# Antibody substitutions at a strand-and-loop site on a metallo-beta-lactamase domain

A lone arginine stands out in a site otherwise built largely from valines, threonines, prolines and aspartates. The site belongs to a metallo-beta-lactamase domain-containing protein from Phytohabitans rumicis, and the binder is an antibody Fv. Structures and outcomes alike come from computation, not measurement.

Target sequence: MFDPSTGVLVAGDALRTTDGLTGPDPRYTNDMTQAAASVRRMAALDVRVILPGHGAPLTTGTAEALAKLAAHTDTTR

Starting Fv: VH: EVQLQQSGAEVVRSGASVKLSCTASGFTLTKYLIHWVKQRPEKGLEWIGWILPGRATQYVPKFQGKATMTADTSSNTAYLQLSSLTSEDTAVYYCNAERLKKDRGMAYWGQGTLVTVSA VL: DIVMTQSQKFMSTSVGDRVSITCKASQNVYSYLAWYQQKPGQSPKLMIYSASKRFTGVPDRFTGSGSGTDFTLTISNMQSEDLADYFCQQYYSQYRTFGAGTKLELK

Computed backbone of the complex, before any changes:
Amino acid sequence: MFDPSTGVLVAGDALRTTDGLTGPDPRYTNDMTQAAASVRRMAALDVRVILPGHGAPLTTGTAEALAKLAAHTDTTR
Amino acid sequence: EVQLQQSGAEVVRSGASVKLSCTASGFTLTKYLIHWVKQRPEKGLEWIGWILPGRATQYVPKFQGKATMTADTSSNTAYLQLSSLTSEDTAVYYCNAERLKKDRGMAYWGQGTLVTVSA
Amino acid sequence: DIVMTQSQKFMSTSVGDRVSITCKASQNVYSYLAWYQQKPGQSPKLMIYSASKRFTGVPDRFTGSGSGTDFTLTISNMQSEDLADYFCQQYYSQYRTFGAGTKLELK
């Protein structure tokens, strides 16, 4: 989860960095609407480090990457 | 105030291992990315990786298996272990602390530890 | 790997001169670029981060500029204490990489 004292986000399966920052794998996710909502919540936090479930940690441009992902996954108003 | 004190110079035999220490004062190690950097006179600065104590590490592929970064939060100390030493490992090794909030960048450097690998 | 190229290994200069040190990234690193100063027998010192932001205590004669792949560190009114090695470093990718350095020398 998120540690506000350091800005470290332990995202687990909610985020992947294997090919840029992406949301959870649809094959292993029961509720993709809830997953998209989780991405939007994470994008509202002061995230300085992302520790994903799959792929390398992200330590720079984290807020920007999350905001881009949240905007990309928001296909409804 | 913010300081990193590294362990003293090492002379070690080829094939052996060495463990370097980096003790923080004036700040809590767990609030920083702790980097290790290798420097040889004609090879410049080589980034080895970072440790986020208790959370994660990242290594450049060429140092995976060669270098092991650990930390002891109770003593506010980071460690770099180098294994299977060869003459290519003779270098000065720096630890560094990067603030996660405010000014990013590798701002706080230890004084460096010279490792000399003998035949 | 993102290769950082500092094409000039040495630059001859004089006190009072304006000096520009260049650094080229092999890929877009946006503004995730830092500059370090290193004097003989000393640890590197962070001068510039985010391509153009001076670190605390760095004199305003040091200016970083550029984005993407082409970056410049400019020293206006060069002082004798500015004689050092200067390294650029990208921190965009998961692996940090440094340039080989540019040494400033007196003419």

The prefixes H: and L: mark the heavy and light chains, and unprefixed residues belong to the target. Numbering is sequential along each chain, not by an antibody scheme. Each mutant is compared with the parent sequence, the best design up to that point.

## 1. H:L33V and L:R96K

This pair is computed to be strongly unfavorable. In the parent sequence, H:L33 in CDR-H1 rests against T59, and L:R96 in CDR-L3 hydrogen-bonds to the same threonine. The mutant has no reliable pose. Both replacements are shorter and may fail to reach T59, although their effects cannot be separated.

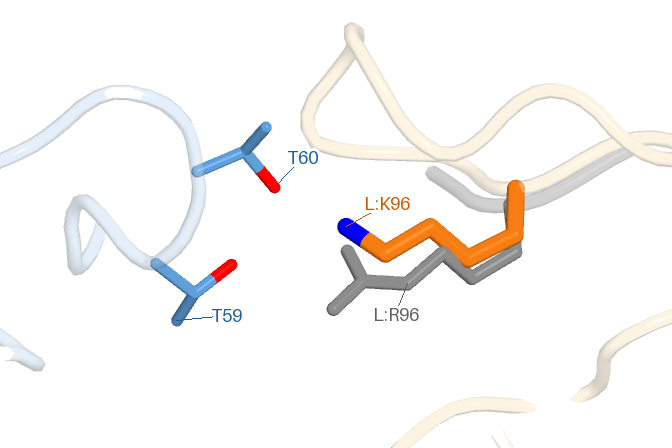
L:R96K near T59 and T60, with the old side chain in gray, the new one in orange and target residues in blue. Throughout, dashed lines are the polar contacts of just the one model drawn; the text goes by what most predictions agree on, which may be fewer bonds.

## 2. H:L52Y and L:Y32R

The mutant underperforms badly in silico and cannot be placed with confidence. H:L52 in CDR-H2 originally contacts V8, while L:Y32 in CDR-L1 lies against T60 and G61 and hydrogen-bonds to E64 and the G61 backbone. Tyrosine may crowd V8, and a flexible arginine may be a poor stand-in for the ring on T60.

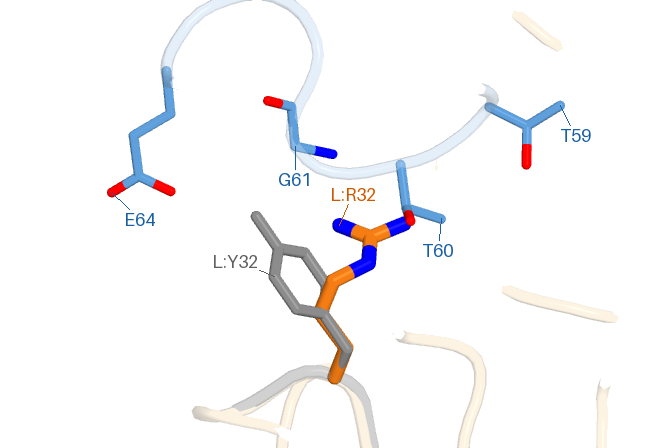
L:Y32R near T59, T60, G61 and E64, laid onto the earlier design's pose.

## 3. H:L100D and L:Y32R

These substitutions are predicted to destabilize the complex severely, again leaving no dependable pose. H:L100 in CDR-H3 sits against T6 and V49 in the parent sequence and makes a backbone hydrogen bond to R48. Aspartate would put a charge on that largely nonpolar surface, but the accompanying loss of L:Y32 could also account for the result.

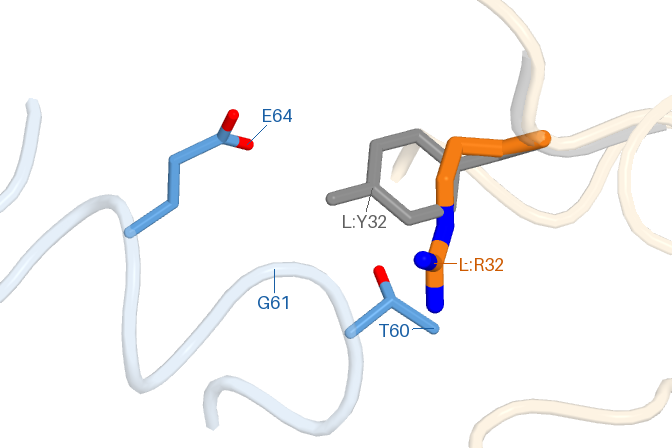
L:Y32R beside T60, G61 and E64, overlaid on the earlier design's pose.

## 4. H:K101R and H:D103Y

This CDR-H3 pair is computed to be favorable. H:R101 keeps the lysine's contact with T6 and its hydrogen bond to the P4 backbone. It also reaches D46, adding packing, a salt bridge and a hydrogen bond to that residue's backbone, as suits a guanidinium group with several donors. H:Y103 grazes R48, where the aspartate had no persistent contact.

Nearby, H:E98 gains a salt bridge with R48, and H:L100 shifts its packing from V49 to R48. The hydrogen bond from H:R104 to the T59 backbone disappears, as does the packing of L:Y91 on T60. The new contacts around D46 and R48 plausibly outweigh these losses, and both substitutions are carried forward.

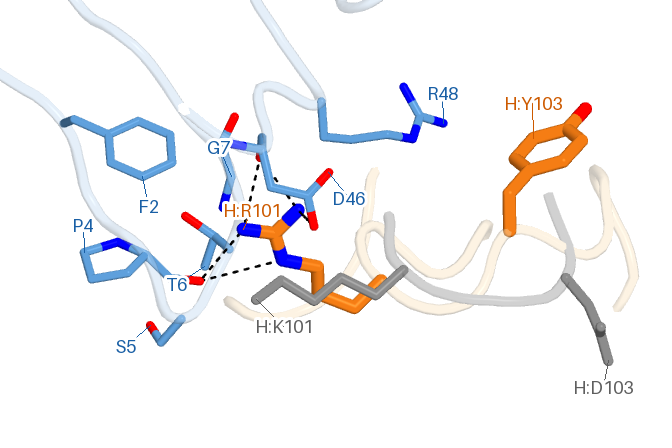
H:K101R and H:D103Y with P4, T6, D46 and R48.

## 5. H:K31Y and H:R55Y

Together, the two tyrosines are predicted to stabilize the complex. In CDR-H1, H:Y31 exchanges the lysine's hydrogen bond to S5 for packing against S5 and T6. In CDR-H2, H:Y55 gives up the arginine's salt bridge with D3 but extends its coverage from V8 to V10 and L51. Covering these nonpolar strand residues may help, though neither substitution is tested alone. This mutant becomes the parent sequence.

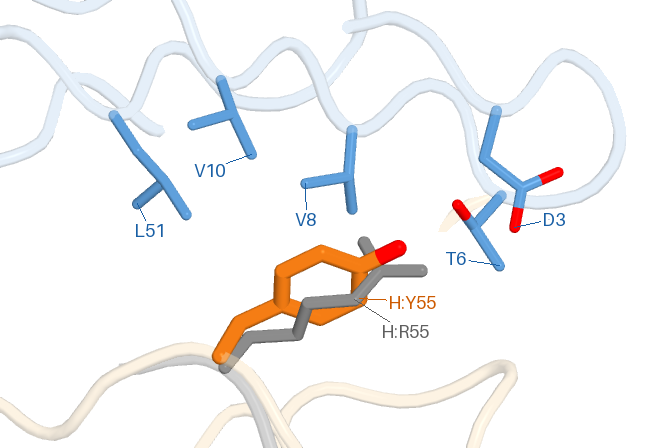
H:R55Y with D3, V8, V10 and L51.

## 6. L:Y91F and L:Y92W

This CDR-L3 mutant performs about the same in silico. L:F91 preserves the backbone hydrogen bond to T60, which needs no side-chain hydroxyl. L:W92 settles against T60, which the tyrosine only brushed, but the added contact brings no evident net gain. Neither substitution is kept.

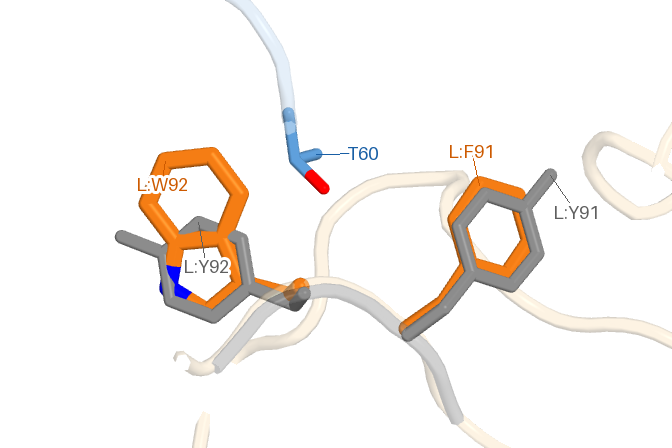
L:Y91F and L:Y92W beside T60.

## 7. H:Y55F and L:Y91F

Removing both hydroxyls is computed to be highly unfavorable. H:F55 still covers V8, V10 and L51, and L:F91 retains its backbone hydrogen bond while gaining packing on T60, so the contacts do not explain the decline. The tolerance of L:Y91F in mutant 6 casts suspicion on H:Y55F, but L:Y92W could have masked a cost there.

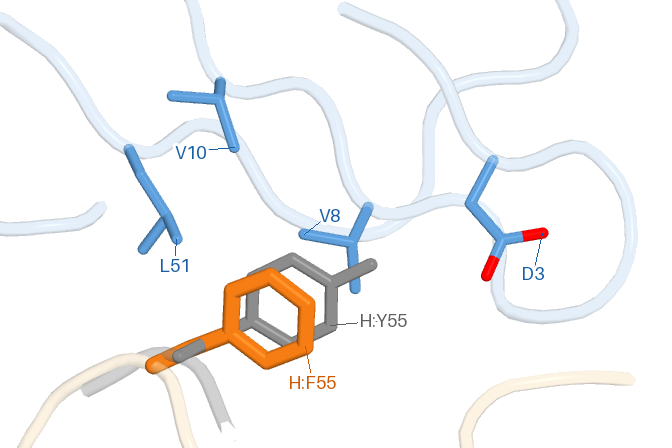
H:Y55F with D3, V8, V10 and L51.

## 8. H:A107G and L:R96Y

The mutant underperforms in silico. Neither alanine nor glycine at H:107 in CDR-H3 makes lasting contact with the target, and L:Y96 hydrogen-bonds to T59 as the arginine does. With those contacts unchanged, the cause is unclear. Added loop flexibility from glycine and a poorer fit of the ring are both possible.

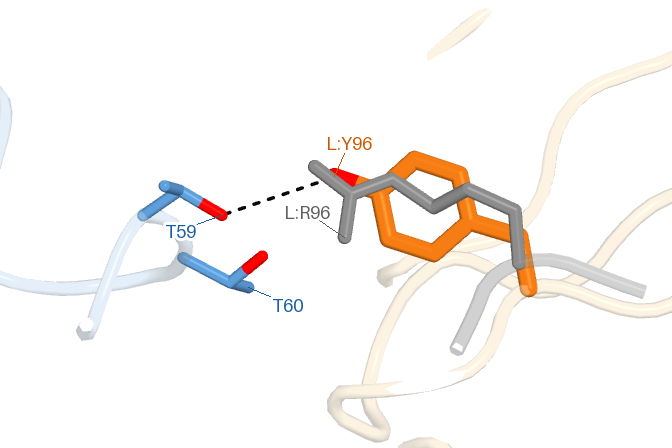
L:R96Y next to T59 and T60.

## 9. H:Y55D and H:Y103G

A large destabilization of the complex is predicted for this pair. H:D55 loses V10 and only skims V8 and L51, while H:G103 gives up the tyrosine's light touch on R48. A short, charged side chain is a poor cover for the hydrophobic strands and may also be repelled by D3. Glycine could additionally loosen CDR-H3.

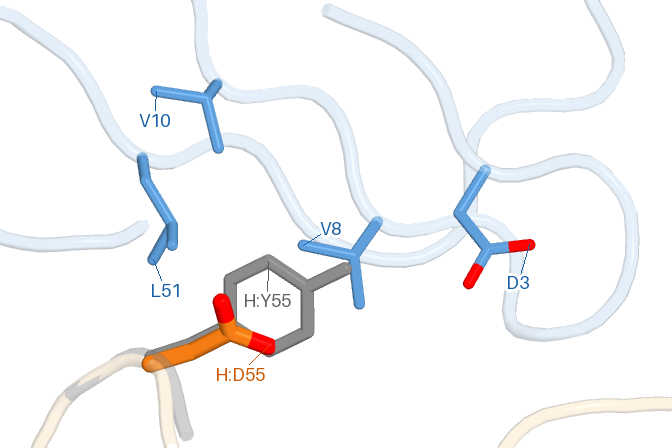
H:Y55D with D3, V8, V10 and L51.

## 10. H:R101N and L:Y32K

This combination is computed to be very unfavorable, and its pose is unresolved. Asparagine lacks the reach and charge with which H:R101 spans P4, T6 and D46. Lysine removes the ring of L:Y32, which in the current parent sequence simply packs against T60. Either loss could weaken one end of the interface.

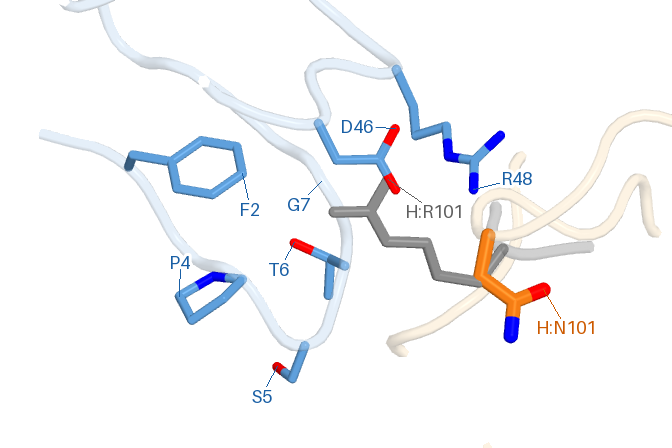
H:R101N near P4, T6, D46 and R48.

## 11. H:Y31F and H:R101Q

In silico, this mutant underperforms by a wide margin. H:F31 contacts S5 and T6 just as the tyrosine does. H:Q101 keeps the hydrogen bond to the P4 backbone and lies against S5 and T6, but loses every interaction with D46. That loss is the likelier cause and agrees with mutants 4 and 10, although a role for the H:Y31 hydroxyl is not excluded.

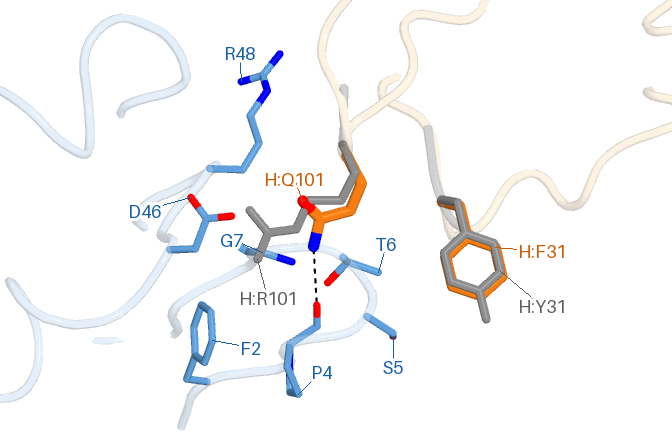
H:R101Q and H:Y31F with P4, S5, T6 and D46.

## 12. H:A56F and H:Y103K

The pair is predicted to destabilize the complex greatly, and no convincing pose emerges. H:A56 in CDR-H2 fits against L51 in the parent sequence, where there may be no room for a phenyl ring. Lysine at H:103 would also bring a positive charge near R48, so crowding and repulsion are both candidates.

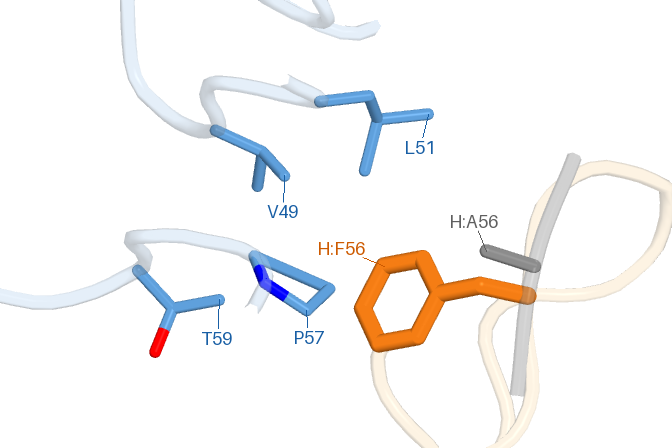
H:A56F near V49, L51, P57 and T59.

## 13. H:Q58L and L:Y32L

These leucines are computed to be strongly unfavorable. H:L58 in CDR-H2 loses the glutamine's marginal contact with the target's A56 and P57, and L:L32 scarcely reaches T60. A new contact between H:L52 and V49 does not compensate. The weaker packing on T60 suggests that nonpolar character alone cannot replace the tyrosine.

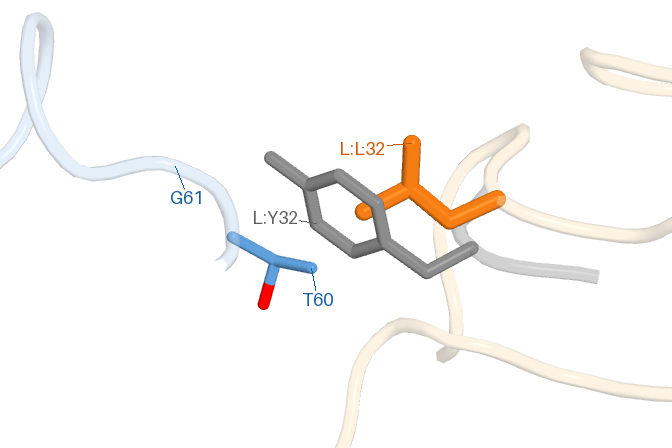
L:Y32L beside T60 and G61.

## 14. H:L29I and L:Y92S

The mutant outperforms the parent sequence in silico. H:29 in CDR-H1 has no sustained target contact as either leucine or isoleucine, and L:S92 touches T60 as lightly as the tyrosine does. The contacts leave the gain unexplained, though an indirect effect on loop shape is conceivable. Both substitutions are carried forward.

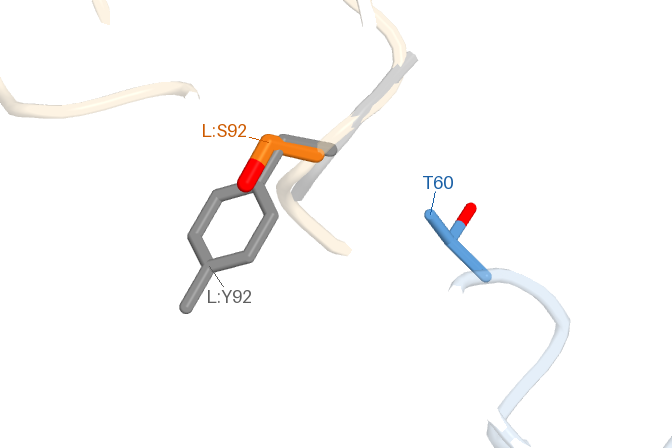
L:Y92S next to T60.

## 15. H:L100Y and L:Y32E

This pair is predicted to destabilize the complex sharply and yields no trustworthy pose. Tyrosine may be too bulky for the place H:L100 occupies against T6 and R48. Glutamate removes the L:Y32 ring from T60 and introduces a negative charge near E64. Neither substitution is kept.

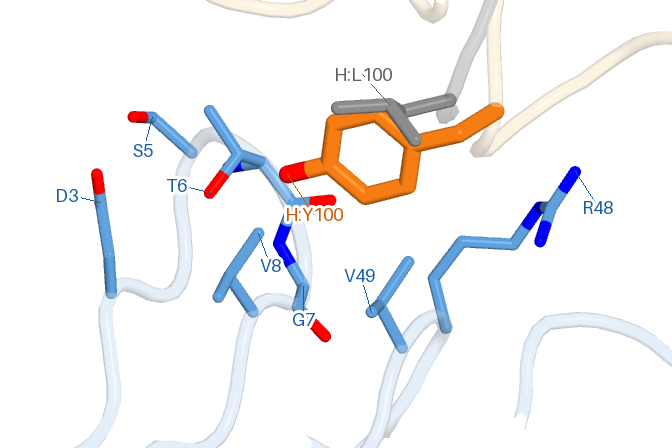
H:L100Y near T6, V8, R48 and V49, laid onto the earlier design's pose.

## The best design and what the target favors

Mutant 14 is the best design, combining H:L29I, H:K31Y, H:R55Y, H:K101R, H:D103Y and L:Y92S. It far outperforms the starting Fv in silico, although its interface is predicted with only moderate confidence.

Final Fv: VH: EVQLQQSGAEVVRSGASVKLSCTASGFTITYYLIHWVKQRPEKGLEWIGWILPGYATQYVPKFQGKATMTADTSSNTAYLQLSSLTSEDTAVYYCNAERLRKYRGMAYWGQGTLVTVSA VL: DIVMTQSQKFMSTSVGDRVSITCKASQNVYSYLAWYQQKPGQSPKLMIYSASKRFTGVPDRFTGSGSGTDFTLTISNMQSEDLADYFCQQYSSQYRTFGAGTKLELK

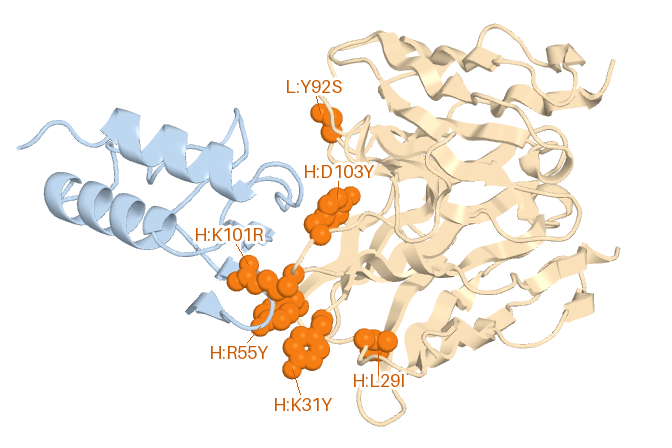
The whole final complex, with the target in pale blue, the binder in pale orange and side chains that differ from the start as orange spheres.

At the charged loop, the predictions favor arginine at H:101, long enough to link the P4 backbone with D46. R48 is met by the negative charge of H:E98 and by packing from H:L100 and H:Y103, while H:L100 and H:Y31 cover T6.

On the strands, they favor tyrosine at H:55 across V8, V10 and L51, leucine at H:52 and a small residue at H:56. Around T59, the preferred design retains H:L33 and H:W50 for packing and L:R96 for hydrogen bonding. T60 is held by the L:Y32 ring and the L:Y91 backbone, and bulk at L:92 appears unnecessary.

The predictions argue against neutral amides at H:101, aspartate or phenylalanine at H:55, acidic or bulky replacements of H:L100, and charged or aliphatic replacements of L:Y32. Because every mutant carries paired substitutions, these preferences for individual positions remain inferences.